Student: What surface does the binder cover on our target, the putative hemicentin-2-like protein of Penaeus vannamei?

Tutor: A patch of strands and loops where hydrophobic side chains lie among charged ones. The 65-residue minibinder lays two helices across it. Every structure and outcome here is predicted, and none comes from measurement.

Student: The target sequence is: MNLPLSPAVPMSSAYGVSGAPGKLPCVVIQRQLRDTPVLVLWYKDGARLPFFTLDLRESGDKKEFVDHDVRGRVRSDISGSFLAFDPLVGSDTGIYKCRVDFENSPTLAALVNLTVYGKEAVVVVDA

The starting binder, our first working design, is: MKEEILERMEREAQGIYRFFVIILRDLLNMGDATYEELEKLFKTFIENMEKVIEKYEKKLEEAEQ

Predicted structure:
């Protein structure tokens, strides 16, 4: 697992609590307005295989390709703007990459640094 | 009704196959794919296909009732 992160790849932060829902933004989708995104692939911690892949074409057929470890817990919105966990688990902590393939433009990627806190870190009164 | 259900199943199965090929191509282009990586990719492909099969077996059963 190799991690010199490219300085040109944007990185954002996300935070969550184990057992609660959480979202990871794909800022590539949110910022790229002039070309049609075709495919979104999500990777964790420098893995070379995605754990979640989304087809954004208007086929209406099969939209997702999902790894076992996240099946049933992870979904995306129709536009690919974010990846939603419900629930988050502590092992979801990590650095995520969303890669977006476009119809006409080069592939772009962005990183999200997700920290998931244990339930013990939440003040009991705040339950 | 039955023919339409089978046509939808075929399109979804073809979608799963397309995802698999895209990801496999990416992995092979990176070089030095490991047995662990290939095994995981094949497992993921099989599991996604199983979900399609289960979905459409249920729909065909419902259409007969």
């Amino acid at each position: 697992m190799n991690l010199p992160l490219s300085p040109a790849v944007p990185m954002s932060s996300a935070y969550g609590v184990s057992g609660a829902p959480g979202k990871l933004p794909c800022v590539v989708i949110q910022r790229q307005l002039r070309d049609t995104p075709v495919l979104v692939l999500w990777y964790k911690d420098g893995a070379r295989l995605p754990f979640f892949t989304l087809d954004l074409r208007e086929s209406g057929d099969k939209k997702e390709f999902v790894d076992h470890d996240v099946r049933g817990r992870v979904r995306s919105d129709i536009s690919g703007s974010f990846l939603a966990f419900d629930p988050l688990v502590g092992s979801d902590t990590g650095i995520y990459k969303c890669r977006v393939d476009f119809e006409n433009s080069p592939t772009l990627a962005a990183l999200v640094n997700l920290t998931v806190y244990g339930k013990e870190a939440v003040v009991v009164v705040d339950a | 009704m039955k023919e339409e259900i089978l046509e939808r199943m075929e399109r979804e199965a073809q979608g799963i196959y397309r995802f698999f090929v895209i990801i496999l191509r990416d992995l092979l282009n990176m070089g030095d794919a490991t047995y662990e990586e290939l095994e995981k990719l094949f497992k993921t492909f099989i599991e996604n296909m199983e979900k399609v099969i289960e979905k459409y077996e249920k729909k065909l059963e419902e259409a007969e009732q």

Round one makes R18->M, D26->S and E37->K in the binder. On helix 1, R18 sits near the like-charged target R57 and D26 forms a salt bridge with target R99. On helix 2, E37 pairs with target R48. What happens?

Tutor: Computed binding goes down sharply. The binder cannot be placed reliably, so its new contacts are unknown. Removing both acidic partners of target arginines is a plausible cause.

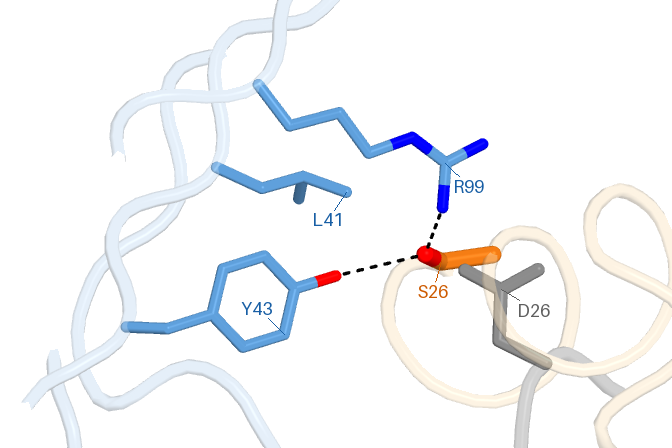
D26->S beside target L41, Y43 and R99, with the old side chain gray, the new one orange and target residues blue. In every panel, a dashed line is a polar contact in that particular model; the text counts only contacts that most of the models share.

Student: Round two tries E12->Y, M30->Y and F45->L. Binder E12 grazes target D61, M30 rests on target R48, and F45 skims target F65.

Tutor: Predicted binding is reduced. Y12 lies against target D61 and K63 and hydrogen-bonds to the K62 backbone, Y30 stays on R48, and L45 meets F65. However, binder G31 and T44 lose hydrogen bonds to the target, which may outweigh those gains.

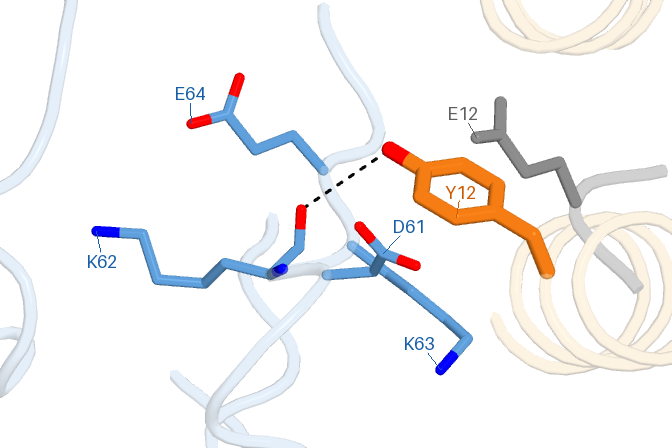
E12->Y with target D61, K62, K63 and E64.

Student: Round three makes D26->Q alone, at the acid that pairs with target R99.

Tutor: That design is predicted to bind far more weakly, with no dependable pose. Glutamine is polar but neutral, so the negative charge probably matters here, though its extra length could also contribute.

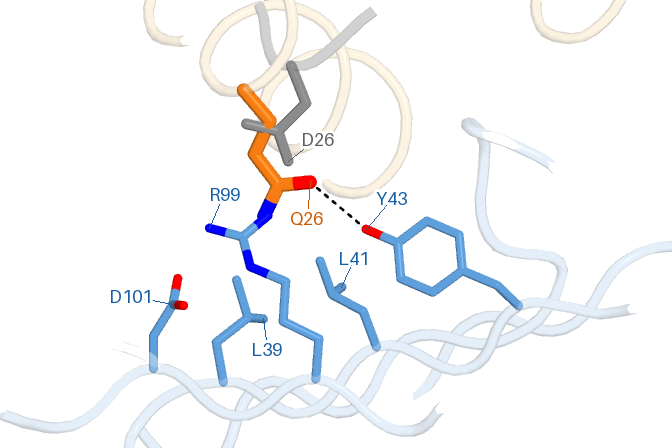
D26->Q among target L39, L41, Y43, R99 and D101.

Student: And round four, A33->E? This alanine, in the loop between the binder's helices, only brushes target R48.

Tutor: Predicted affinity decreases greatly, and the binder's placement becomes uncertain. An acid near an arginine sounds attractive, and the contacts do not explain the loss.

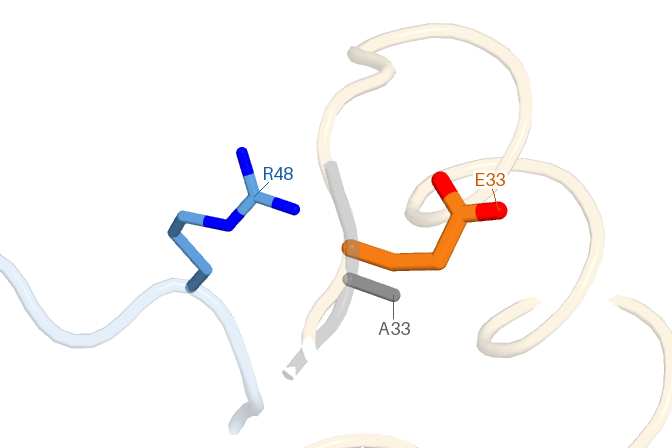
A33->E near target R48.

Student: Round five combines G15->F, E37->D and N48->T. Binder G15 has no stable contact, E37 pairs with target R48, and N48 leans on target F65 while hydrogen-bonding to the V66 backbone.

Tutor: Computed binding goes far down, and the binder shifts. F15 reaches target K62 and F65, and D37 keeps the salt bridge, but T48 loses the backbone bond. Binder F19 and I23 also give up some packing. Bulk at 15 or the missing asparagine could be responsible.

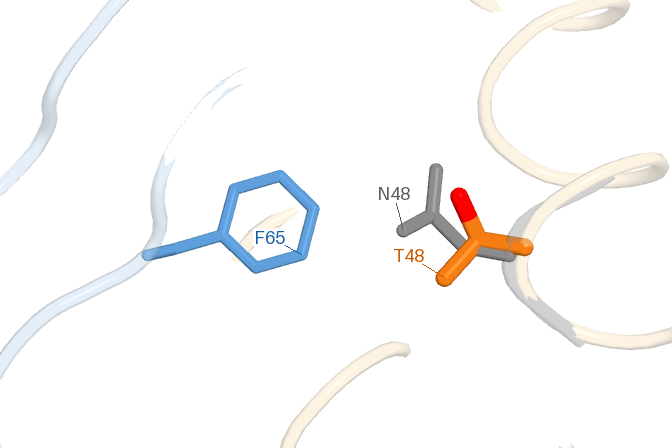
N48->T beside target F65, with the old binder superimposed on the new pose.

Student: Round six, still from the starting sequence, makes E12->Q, F45->Y and K51->Y. Binder E12 and F45 lightly touch target D61 and F65 respectively, and K51 lies along target R71.

Tutor: Predicted binding is improved, and this becomes the working design. Q12 hydrogen-bonds to the target K62 backbone, Y45 settles against F65, and Y51 stays on R71. Binder Y56 gains a hydrogen bond to target D61, while T44 loses its bond to target D67. Aromatic rings suit both phenylalanine and arginine's flat end group, but no single mutation can take the credit.

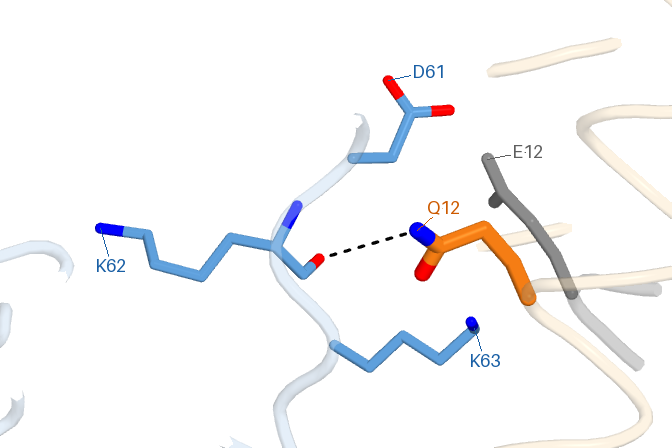
E12->Q with target D61, K62 and K63.

Student: Round seven is F19->I. This helix 1 ring spreads over target L39, T53, L54, D55, K63, E64 and F65.

Tutor: The design is predicted to bind more tightly, so I19 is kept. It touches only T53, D55, E64 and F65, but binder F20 now reaches F65 too. Perhaps the smaller side chain lets the helix seat better.

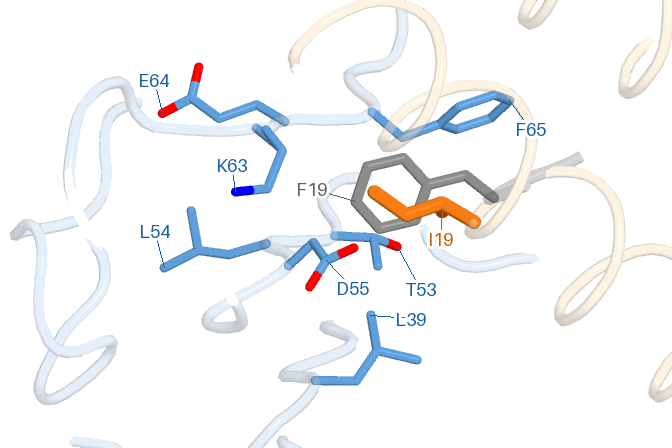
F19->I amid target residues including T53, D55, E64 and F65.

Student: Round eight brings M30->E, E37->K and T44->N. Binder M30 rests on target R48, E37 pairs with that same arginine, and T44 contacts target F65.

Tutor: Together they are expected to hurt badly. E30 forms a salt bridge with R48, and N44 hydrogen-bonds to target D67 and the H68 backbone. Yet K37 puts a positive charge against R48, binder G31 loses its bond there, and binder F20 leaves F65. Repulsion is a reasonable suspect, though it is not isolated.

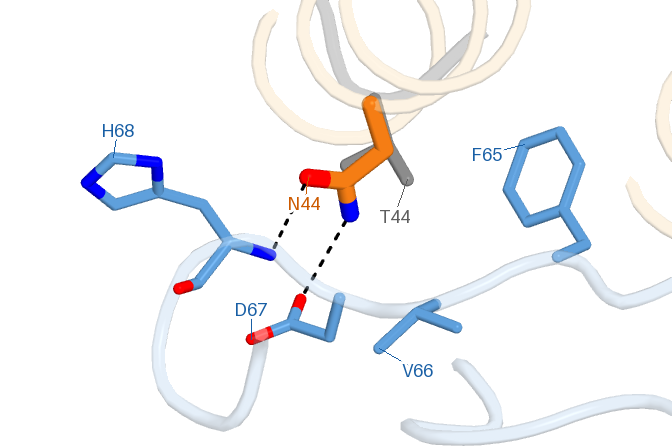
T44->N with target F65, V66, D67 and H68.

Student: Round nine has R11->N, F20->L and K40->E. Binder R11 now skims target K63, F20 touches target F65, and K40 lies on target L49 while pairing with D67.

Tutor: Predicted binding is essentially unchanged, and the working design stays. N11 hydrogen-bonds to K63, L20 scarcely reaches F65, and E40 keeps L49 but loses the salt bridge. Gains and losses may cancel.

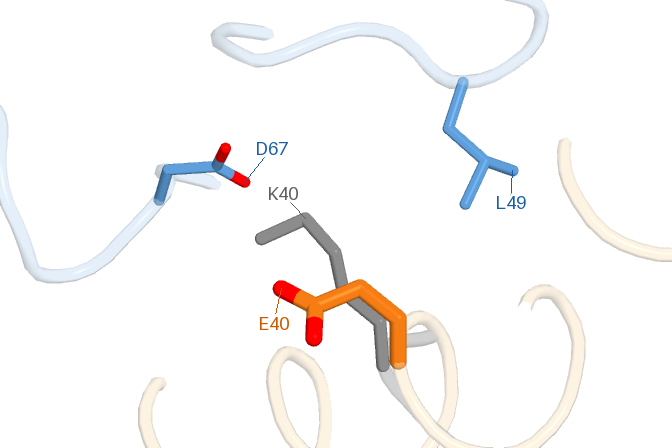
K40->E beside target L49 and D67.

Student: Round ten makes A33->P, at the loop alanine on the fringe of target R48.

Tutor: Computed binding holds about level, so alanine stays. Proline makes the same faint contact. Its tolerance suggests that the earlier trouble came from glutamate itself, rather than from losing alanine.

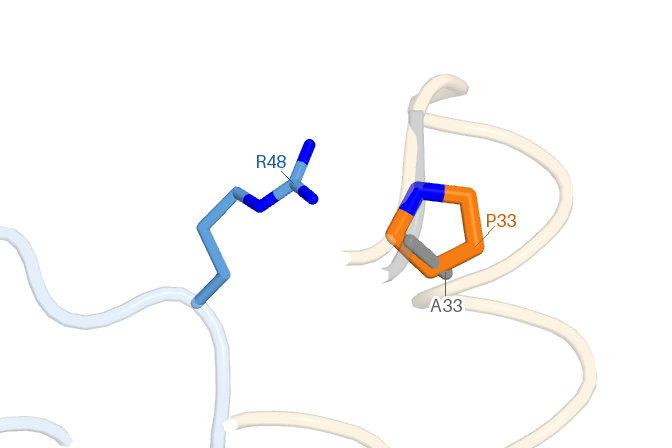
A33->P near target R48.

Student: Round eleven tries Q12->E, I19->L and Y51->E. Binder Q12 bonds to the target K62 backbone, I19 covers target T53, D55, E64 and F65, and Y51 lies on target R71.

Tutor: Predicted affinity hardly moves, and nothing is carried forward. E12 loses the backbone bond and E51 largely leaves R71, while L19 trades T53 for K63. Binder T44 regains its hydrogen bond to target D67, possibly compensating.

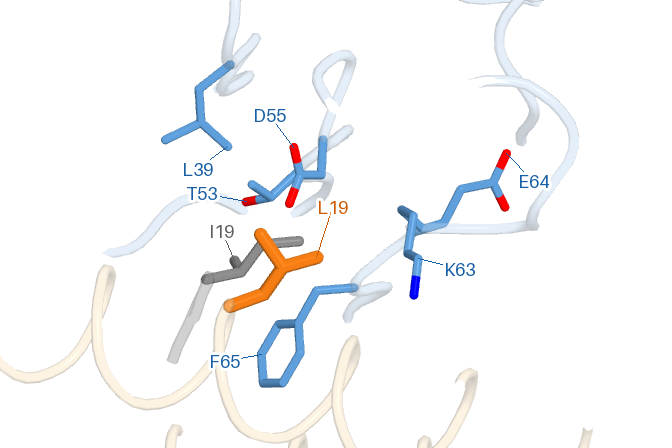
I19->L amid target L39, T53, D55, K63, E64 and F65.

Student: Round twelve is G15->A. In the working design, this helix 1 glycine just grazes target K63.

Tutor: Predicted affinity increases, and A15 joins the working design. Its methyl group nestles against target D55 and K63. It probably fills a small gap where phenylalanine may have been too large, and alanine also favors a helix more than glycine does.

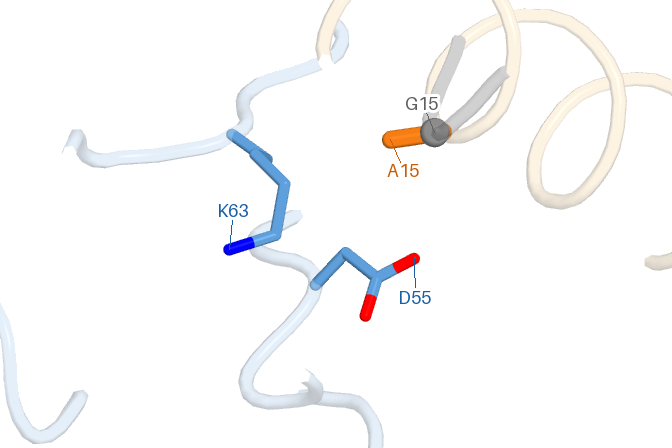
G15->A with target D55 and K63.

Student: What about round thirteen, F42->V? This helix 2 residue makes no lasting contact with the target.

Tutor: Predicted binding is effectively unchanged, and F42 remains. Valine also stays clear of the target, which likely explains the indifference.

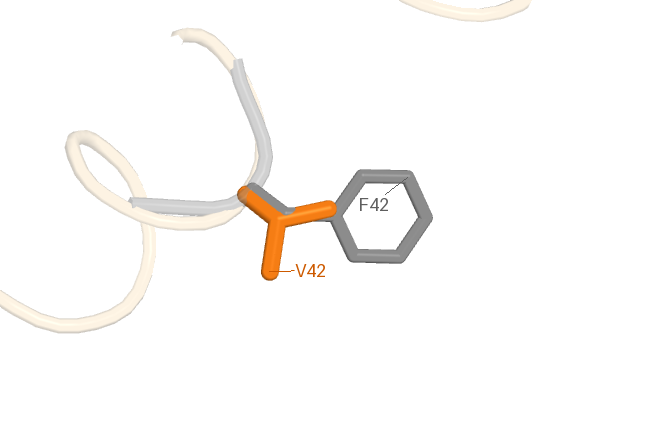
F42->V, with no target residue near enough to draw.

Student: Round fourteen makes N48->G. The binder's asparagine now touches target F65 and hydrogen-bonds to both R71 and the V66 backbone.

Tutor: Computed binding goes down steeply, so N48 stays. Glycine retains only a glancing contact with R71, and binder Y51 comes off that arginine too. The asparagine appears to anchor this part of helix 2, and glycine may also loosen the helix.

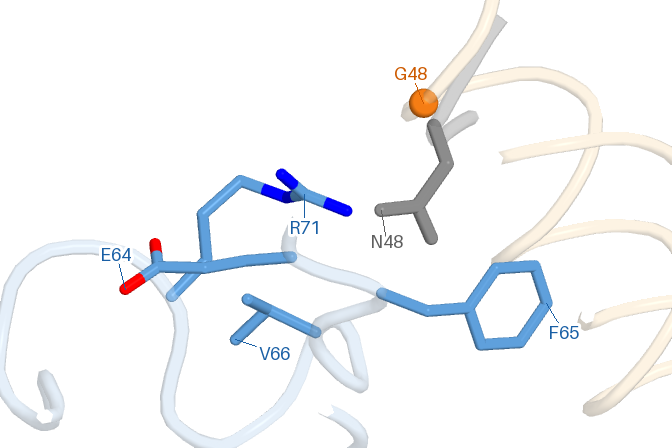
N48->G beside target E64, F65, V66 and R71.

Student: Round fifteen is E47->D, shortening a helix 2 acid that rests against target H68.

Tutor: It is expected to make little difference and is not kept. D47 adds a hydrogen bond to H68 and a salt bridge with target R71. Such polar contacts may only repay the cost of displacing water.

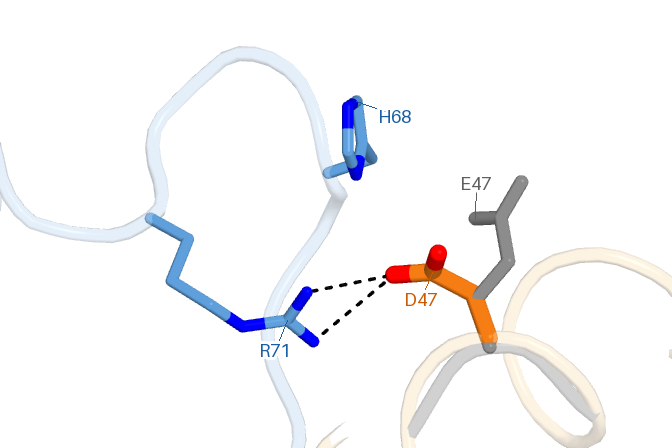
E47->D with target H68 and R71.

Student: Round sixteen makes L41->V, where the binder's leucine touches target F65.

Tutor: Predicted affinity is about the same, and L41 stays. Valine contacts target L49 instead, so one hydrophobic contact seems to substitute for another.

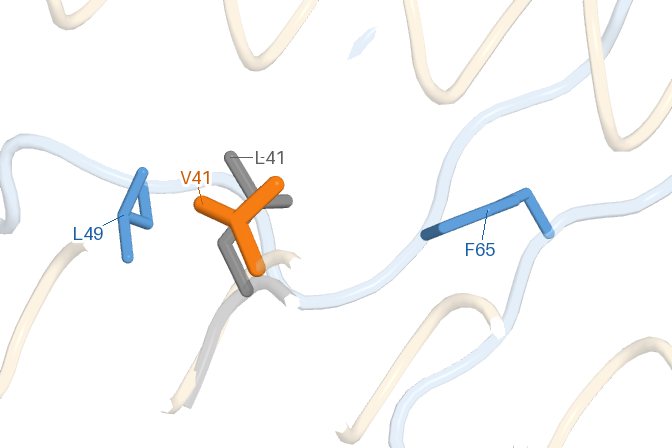
L41->V with target L49 and F65.

Student: Round seventeen combines D32->G, Y35->D and E47->D. Binder D32 brushes target R48 from the loop, Y35 has no consistent contact, and E47 leans on target H68.

Tutor: Computed binding is again roughly unchanged, and none is adopted. G32 remains marginal, D35 stays off the target, and D47 now only skims H68 and R71, suggesting that its earlier bonds are easily lost.

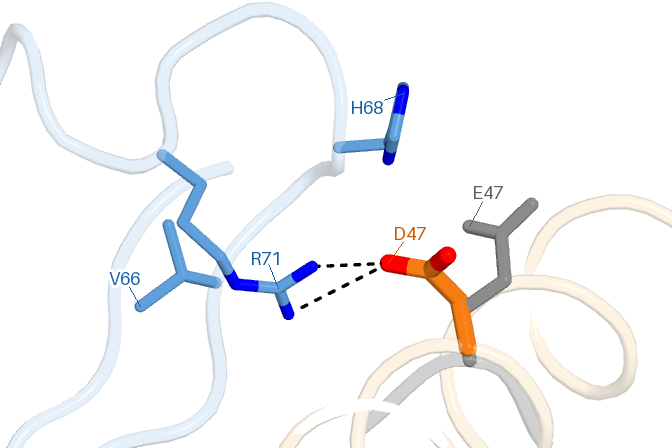
E47->D near target V66, H68 and R71.

Student: Which design comes out best overall?

Tutor: The one from round twelve, carrying E12->Q, G15->A, F19->I, F45->Y and K51->Y. It is predicted to bind far more tightly than the start, with a confidently modelled interface.

Its sequence is: MKEEILERMERQAQAIYRIFVIILRDLLNMGDATYEELEKLFKTYIENMEYVIEKYEKKLEEAEQ

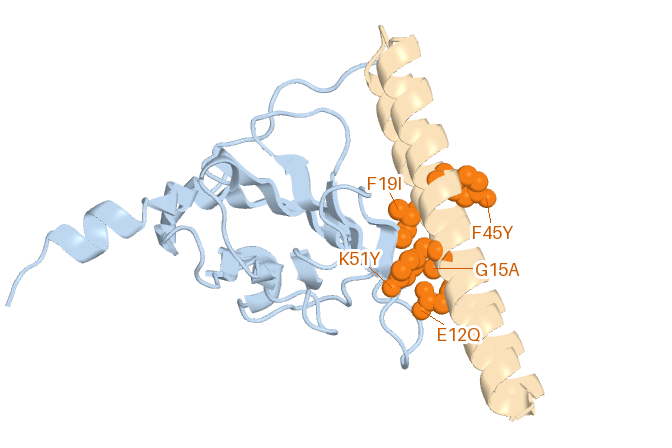
The final complex, with the target pale blue, the binder pale orange and side chains that differ from the start as orange spheres.

Student: So what does this target want from a binder?

Tutor: The predictions favor a largely hydrophobic cradle around target F65, built from binder I16, I19, F20, I23, L41, T44 and Y45. They prefer isoleucine to phenylalanine at 19, and alanine to glycine at 15. Around that core, they favor aspartate at 26 facing target R99, and asparagine at 48 bonding to target V66 and R71. Glutamate at 37 opposite target R48 looks worth keeping, though it never changes alone. Binder Q12, Y45 and Y51 are favored as a group, while positions 41, 42 and 47 tolerate the substitutions tried.

The clearest things to avoid are neutralizing 26, removing the side chain at 48 and placing glutamate at 33. On weaker evidence, from combined mutations, the predictions also discourage a positive charge at 37 and a bulky ring at 15.